The starting design is a 124-residue nanobody, modelled against a response regulatory domain-containing protein from the Parcubacteria group.

Target: MHKRKVLIGEDEKNISEMYKIAFEKFGYNAVTASNGKEVIDVAQKELPDIVLLDINMPIKDGFQVLKDISEQEDIYQIFRSIPVVILSNYNNPQDIDYCMRMGAQDYIIKSEWTPADIVKKIDDLLNDL

Starting nanobody: QVQLVESGGGLVQTGDSLRLSCAASGRISSNYVMGWFRQAPGKERELVAAIILKVDITYYADFAKGRFTISRDNAKNMLYLRMSSLKPEDTAVYYCAAIRNGPGWDRPDVVDYWGQGTQVTVSS

The predicted pose of the binder on its target:
């Protein structure tokens, strides 16, 4: 098996680079997108093994990305075999419930975990799949 | 590997209640959705109810809301479907299913493991 590929959807460049470096240290190929439209475009192009999706992004936020995956067949077909994990500081139960019902694989609250912890959680998730 | 074995089906009358059970063998991680599908003669399998294990959130198809209740016993590795106010149109083979969570988990073509099914027949 070649290196696993993670797509990081995050509009804050410093945060995006922090996760990119953390995943690369663990042996991942990491690619980034800075808004929800770019997440969909890059996922189609790169076919990553997993998508980490921030909610708060310009142009198309993470809720809208999940909604598009659920409601638009062409977008669903891109993501049907690509798990999407929400990586967000939004922690209210209604947001978590919505994301999980829309098919998010997990919901991780950024402030609760170090980048290394998040890499390990993602690696454990992919090993379970 | 996961194996799913349903039980509790049978012939009942309109208005009756019935509880279906599904025994799961093997390890079911929290990354799964556990659910019930049904298939009436000549129709495609359709979702009845599900539990998203990671967050313990339930989902019900419109026809099931208010009449059916899904629950689980994590310690016994059991999934249940209590069906009340049964109607002739509920007649179907009911299948226990384990689905890796993800987009479209409610579609039968993404189900990872199926049980063998249990027949429920509701007479007038």
């Amino acid at each position: 098996m070649h290196k696993r590929k993670v797509l990081i959807g995050e509009d804050e460049k410093n945060i995006s680079e922090m996760y990119k470096i953390a995943f690369e240290k663990f042996g991942y190929n990491a690619v980034t997108a800075s808004n929800g439209k770019e997440v969909i475009d890059v996922a189609q192009k790169e076919l990553p093994d997993i998508v980490l999706l921030d909610i708060n992004m310009p142009i198309k936020d993470g809720f809208q990305v999940l909604k598009d995956i659920s409601e638009q067949e062409d977008i669903y077909q891109i993501f049907r075999s690509i798990p999407v994990v929400i990586l967000s500081n939004y922690n209210n139960p209604q947001d978590i419930d919505y994301c999980m019902r829309m098919g998010a694989q997990d919901y991780i609250i950024k402030s609760e975990w170090t980048p290394a912890d998040i890499v390990k959680k993602i690696d454990d998730l992919l090993n379970d799949l | 590997q996961v194996q799913l074995v349903e039980s509790g089906g049978g012939l009942v009358q309109t208005g009756d209640s019935l509880r279906l059970s599904c025994a799961a063998s093997g390890r079911i991680s929290s990354n799964y959705v556990m659910g019930w599908f049904r298939q009436a003669p000549g129709k495609e399998r359709e979702l009845v109810a599900a539990i998203i294990l990671k967050v313990d959130i339930t989902y019900y198809a419109d026809f099931a809301k208010g009449r059916f209740t899904i629950s689980r016993d994590n310690a016994k590795n059991m999934l249940y479907l209590r069906m009340s106010s049964l109607k002739p149109e509920d007649t179907a083979v009911y299948y226990c299913a384990a689905i890796r969570n993800g987009p479209g988990w409610d579609r039968p073509d993404v189900v990872d493991y199926w049980g063998q099914g249990t027949q429920v027949t509701v007479s007038s």

The binder's CDR2 loop lies over target Met100 and Arg101, while CDR1 reaches target Asp128. CDR3 sets Pro103 against a hydrophobic patch and forms salt bridges with target Glu73 and Arg80. Numbering is sequential along each chain, with no antibody scheme. All structures and outcomes here are predictions, untested in the lab.

## Round 1: Positions 54, 100 and 107

The binder swaps are Lys54 to Asn, Arg100 to Leu and Arg107 to Trp. Lys54 and Arg107 pair with target Asp106 and Glu73 respectively, and Arg100 touches target Leu129. Following these swaps, the predicted complex is far less stable. No reliable pose emerges, though removing so much positive charge may be responsible.

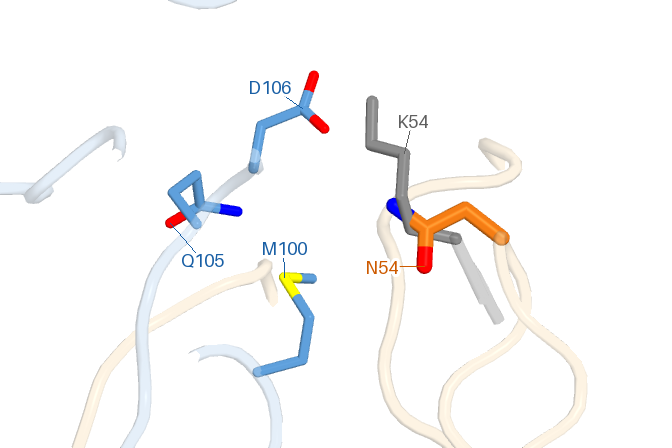
Lys54 to Asn, overlaid on the earlier pose near target Met100 and Asp106 (old side chain gray, new orange, target blue). These views use one predicted model apiece and draw its polar contacts as dashes; some don't hold up in repeat predictions, and the text doesn't count them.

## Round 2: Positions 59 and 107

Tyr59, which grazes target Arg101, goes to Asn, and Arg107, against target Glu73 and Tyr76, goes to Trp. Computed binding is about unaltered. Asn59 hydrogen-bonds to target Arg101 while Trp107 loses steady contact, so a gain may offset a loss.

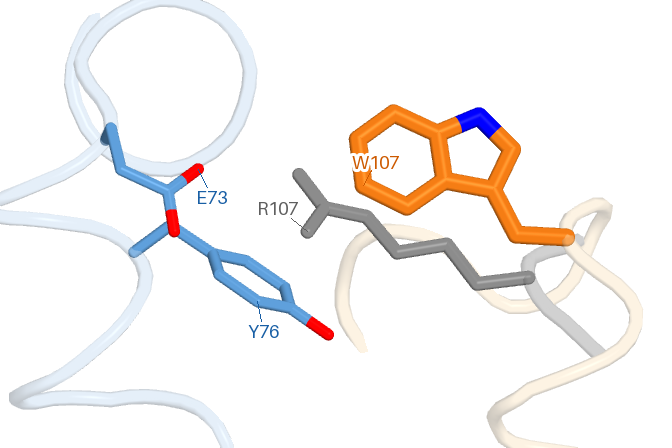
Arg107 to Trp, with target Glu73 and Tyr76.

## Round 3: Position 54

Lys54 to Tyr replaces a residue that touches target Met100 and pairs with Asp106. This binder is likely on par with the current lead, still the starting design. Tyrosine keeps both neighbors and hydrogen-bonds to Asp106, suggesting the salt bridge is replaceable.

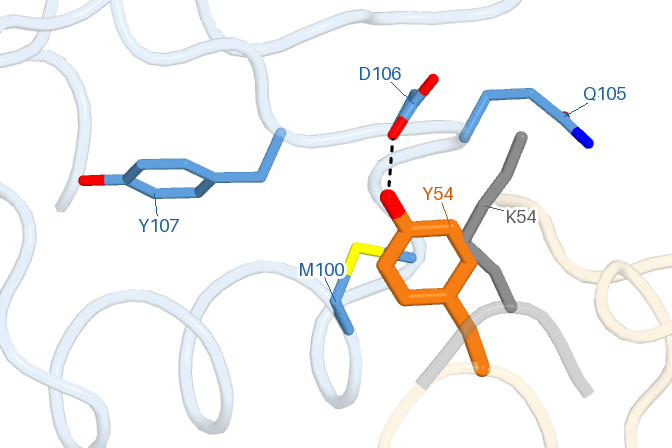
Lys54 to Tyr, with target Met100 and Asp106.

## Round 4: Positions 33 and 105

Val33, which has no steady partner, goes to Ile, and Trp105, hydrogen-bonded to the backbone of target Arg101, goes to Phe. Predicted binding afterward is about the same. The phenyl ring cannot donate that bond but rests against Arg101, which may compensate.

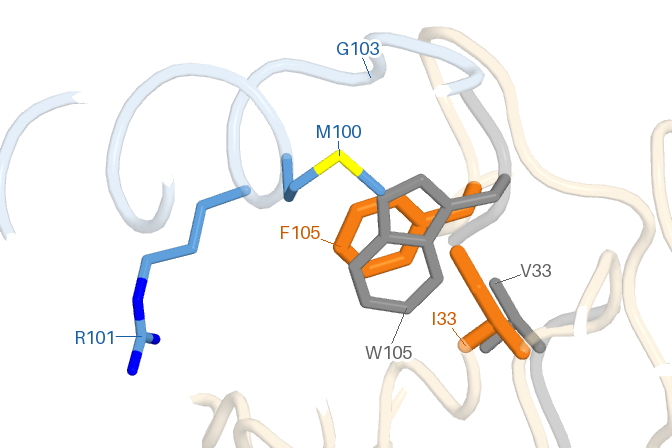
Trp105 to Phe and Val33 to Ile, with target Met100, Arg101 and Gly103.

## Round 5: Positions 57, 101 and 107

The swaps are Ile57 to Phe, Asn101 to Ile and Arg107 to Tyr. On the target, Ile57 touches Asp97 and Arg101, Asn101 bonds to Ala104 and Gln105, and Arg107 pairs with Glu73. With these swaps, the binder is expected to grip far worse. It finds no dependable pose, so contacts cannot identify a culprit.

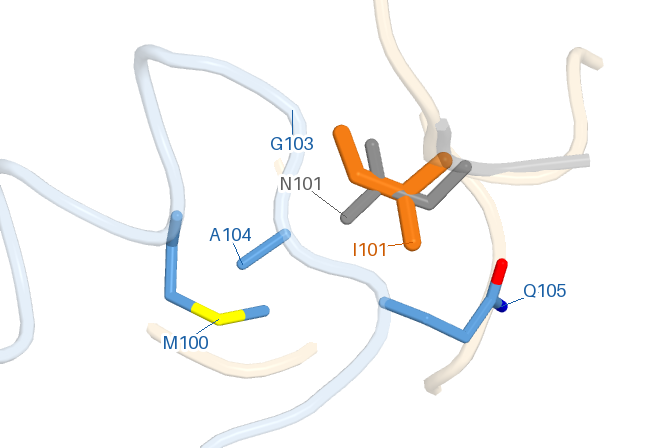
Asn101 to Ile, with target Ala104 and Gln105.

## Round 6: Position 109

Asp109 to Glu lengthens the acid paired with target Arg80. Following the swap, the modelled complex is about equally stable. Glu109 holds no steady contact, so perhaps a nearby negative charge is enough.

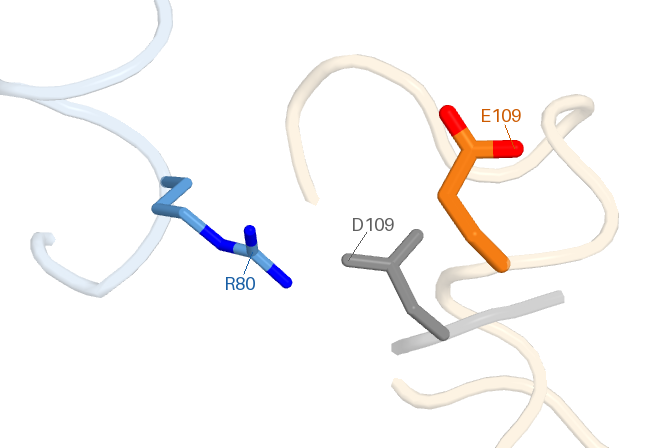
Asp109 to Glu, with target Arg80.

## Round 7: Positions 59 and 100

Tyr59, brushing target Arg101, goes to Trp, and Arg100, against target Leu129, goes to Phe. Computed binding is essentially unchanged. Trp59 remains peripheral, while Phe100 spreads across target Gln105, Asp128 and Leu129. Covering more surface brings no evident net benefit.

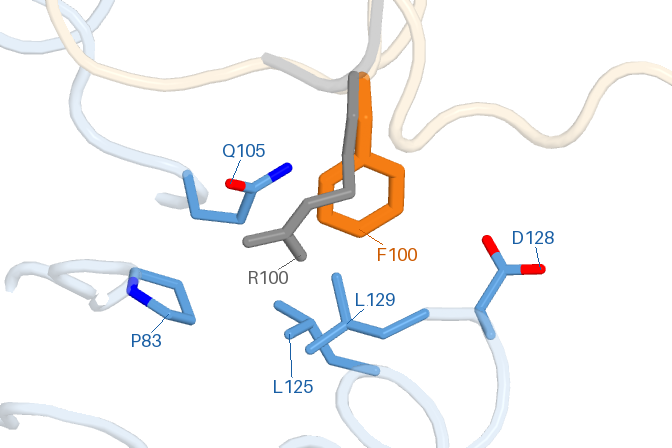
Arg100 to Phe, with target Gln105, Asp128 and Leu129.

## Round 8: Positions 32 and 105

Tyr32, without a steady contact, goes to Trp, and Trp105, bonded to the backbone of target Arg101, goes to Arg. This is likely a better binder, and both swaps enter the current lead.

Trp32 only skims target Asp128 and Leu129. Arg105 lies against target Gly103 and bonds to the backbone of Met100 and Ala104. Arginine's long reach and hydrogen-bond donors plausibly suit those carbonyls, though neither swap is tested alone.

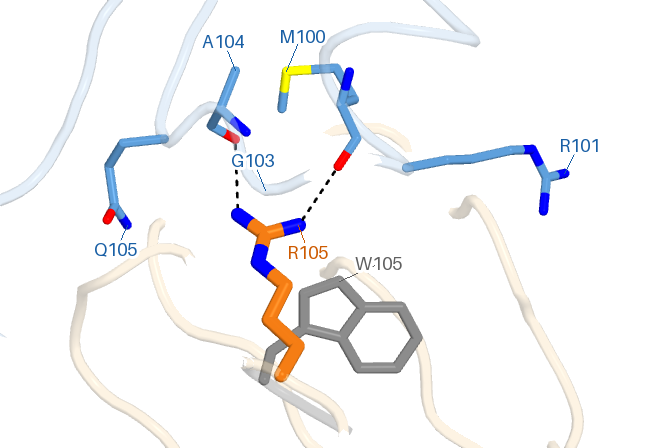
Trp105 to Arg, with target Met100, Gly103 and Ala104.

## Round 9: Positions 101 and 107

Asn101, now against target Pro83 and Leu129, goes to Ser, as does Arg107, the partner of target Glu73 and Tyr76. Predicted binding afterward is much weaker. Ser101 keeps only Leu129, and Ser107 hardly reaches Tyr76. The shorter side chains may leave CDR3 poorly supported.

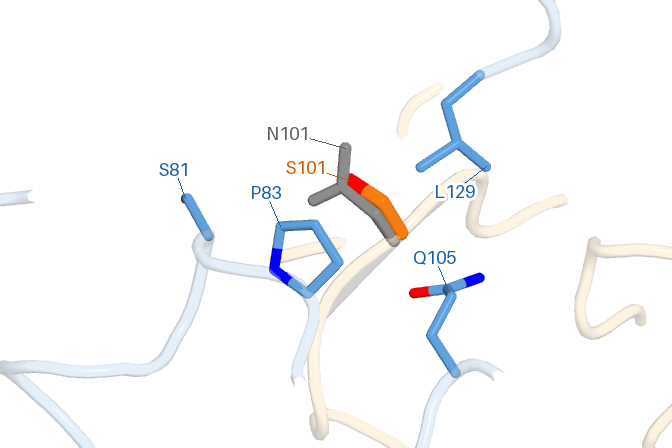
Asn101 to Ser, with target Pro83 and Leu129.

## Round 10: Position 109

Asp109 to Leu replaces an acid that now bonds to target Tyr76 as well as Arg80. With leucine, the binder is predicted to grip far worse. There is no trustworthy pose to inspect, but a greasy side chain probably suits these polar partners badly.

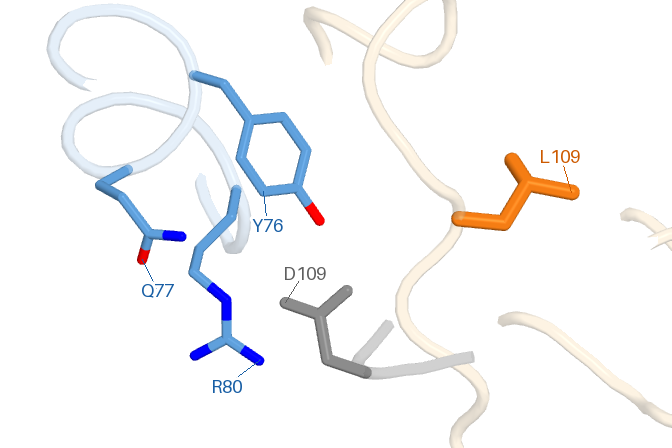
Asp109 to Leu, overlaid on the earlier pose near target Tyr76 and Arg80.

## Round 11: Position 109 again

Asp109 to Gly removes the side chain that engages target Tyr76 and Arg80. Following this swap, the modelled complex is less stable. Only the backbone's hydrogen bond to Arg80 survives. Since Glu was tolerated earlier and Leu was not, the missing charge is a likely cause.

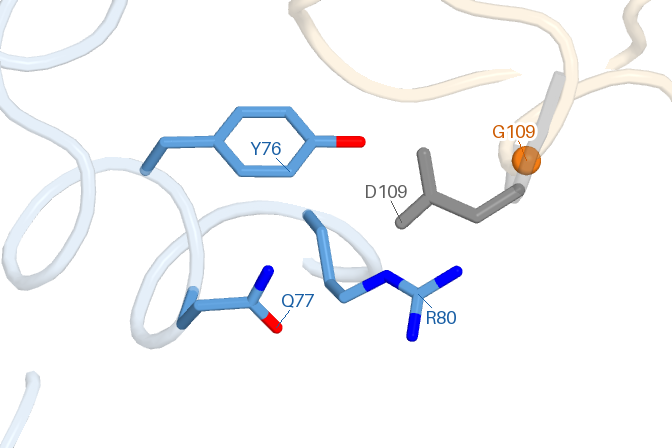
Asp109 to Gly, with target Tyr76 and Arg80.

## Round 12: Positions 27, 105 and 109

The swaps are Arg27 to Lys, Arg105 to Gly and Asp109 to Ala. On the target, the old residues hold Asp128, the backbone around Gly103, and Tyr76 with Arg80, respectively. Computed binding is far weaker. The pose shifts, all three positions lose steady contact, and other CDR1 bonds to target Asp128 vanish. Too many anchors probably go at once.

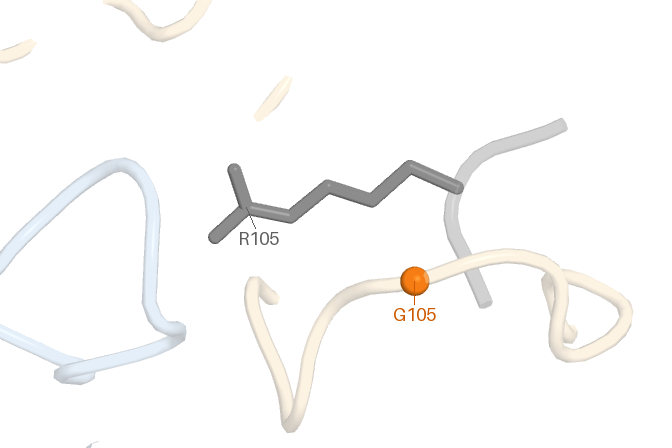
Arg105 to Gly, with the old binder overlaid on the new pose and no target residue near enough to draw.

## Round 13: Positions 101 and 103

Asn101, against target Pro83 and Leu129, goes to Asp. Pro103, among target Ile69, Phe79, Arg80 and Gly103, goes to Leu. This is likely a much poorer binder than the current lead. Asp101 makes only glancing contacts, and Leu103 keeps just Phe79 and Gly103. A misplaced charge, an awkward shape or both could explain it.

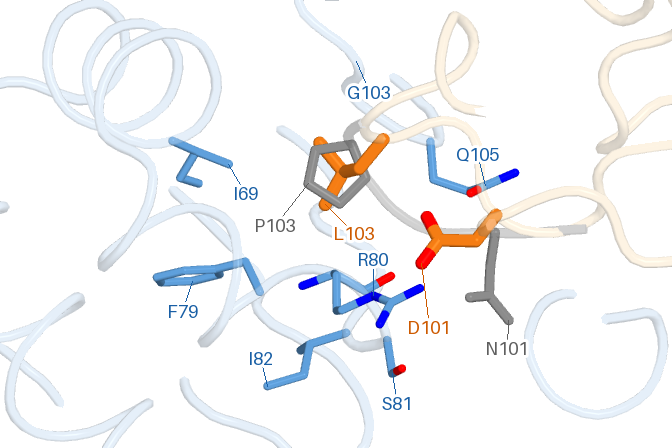
Pro103 to Leu and Asn101 to Asp, with target Ile69, Phe79, Arg80 and Gly103.

## Round 14: Position 103

Pro103 to Trp puts a large ring where proline meets target Ile69 and Phe79. Predicted binding after this swap is stronger, and it joins the current lead.

Trp103 contacts target Leu66, Ile69, Tyr76, Val84 and Gly103, and hydrogen-bonds to the backbone of Ile82. It appears to fill a hydrophobic pocket that proline only partly occupies, while offering a ring NH that proline and leucine lack.

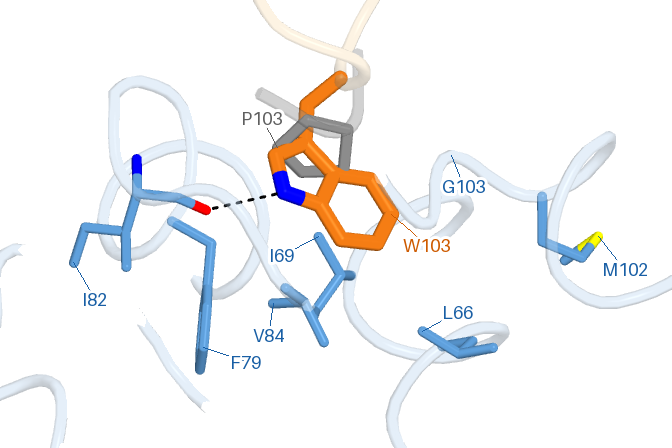
Pro103 to Trp, with target Leu66, Ile69, Ile82 and Val84.

## Round 15: Positions 31, 33 and 101

The swaps are Asn31 to Leu, Val33 to Ala and Asn101 to Leu. Asn31 contacts target Gln105, Leu125 and Asp128, Val33 has no steady partner, and Asn101 now sits loosely near target Ser81 and Pro83. With these swaps, the binder is expected to grip better, and all are kept.

Leu101 settles against Ser81 and Pro83, Leu31 merely brushes target Gln105, and Ala33 remains without a partner. Binder Ser29 and Ser30 gain backbone hydrogen bonds, although other bonds are lost. Nonpolar packing or a resettled CDR1 may help, but the swaps' effects cannot be separated.

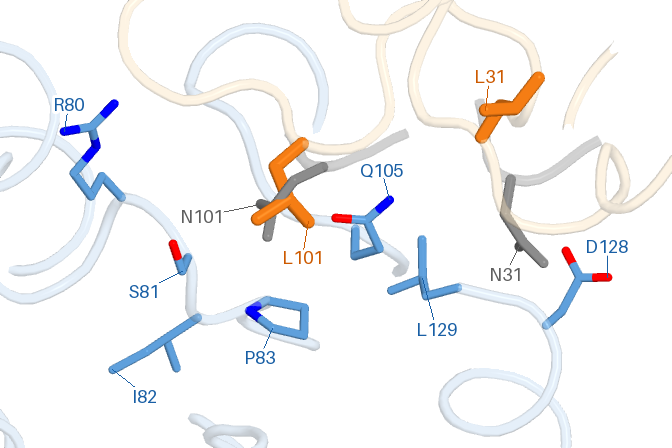
Asn101 to Leu and Asn31 to Leu, with target Ser81, Pro83, Gln105 and Asp128.

## What this target wants

The best design carries Leu31, Trp32, Ala33, Leu101, Trp103 and Arg105, and is predicted to bind far better than the start.

Final nanobody: QVQLVESGGGLVQTGDSLRLSCAASGRISSLWAMGWFRQAPGKERELVAAIILKVDITYYADFAKGRFTISRDNAKNMLYLRMSSLKPEDTAVYYCAAIRLGWGRDRPDVVDYWGQGTQVTVSS

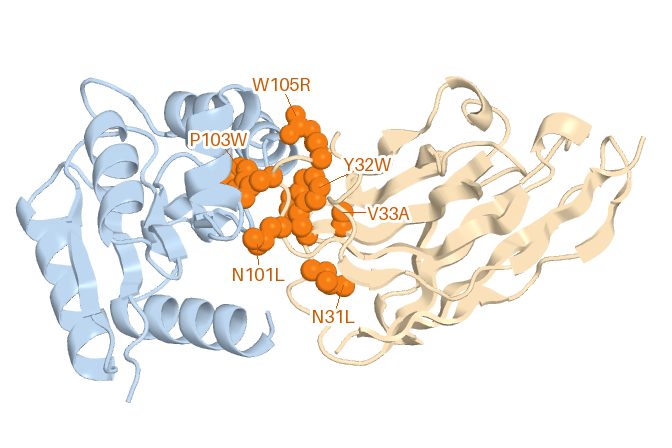
The final complex, with the target pale blue, the binder pale orange and changed side chains as orange spheres.

The predictions most clearly favor tryptophan at binder position 103, filling the target's hydrophobic pocket and bonding to its backbone. They also favor Trp32 with Arg105, both able to donate hydrogen bonds. In the final model, Trp32 takes over the backbone of target Met100 and Ala104, while Arg105 bonds to that of Arg101. Leucine looks suitable at binder position 101, whereas Ile, Ser and Asp appear only in losing combinations.

Around this core, binder Ile52, Val55 and Ile57 give nonpolar cover to the target helix bearing Met100, and Ser29 and Ser30 bond to target Asp128. Binder Lys54 and Arg107 meet target acids, though each is replaced in one variant without predicted cost.

The predictions favor keeping an acid at binder position 109, near target Arg80. They argue against a nonpolar residue or glycine there, and against stripping several charged contacts at once.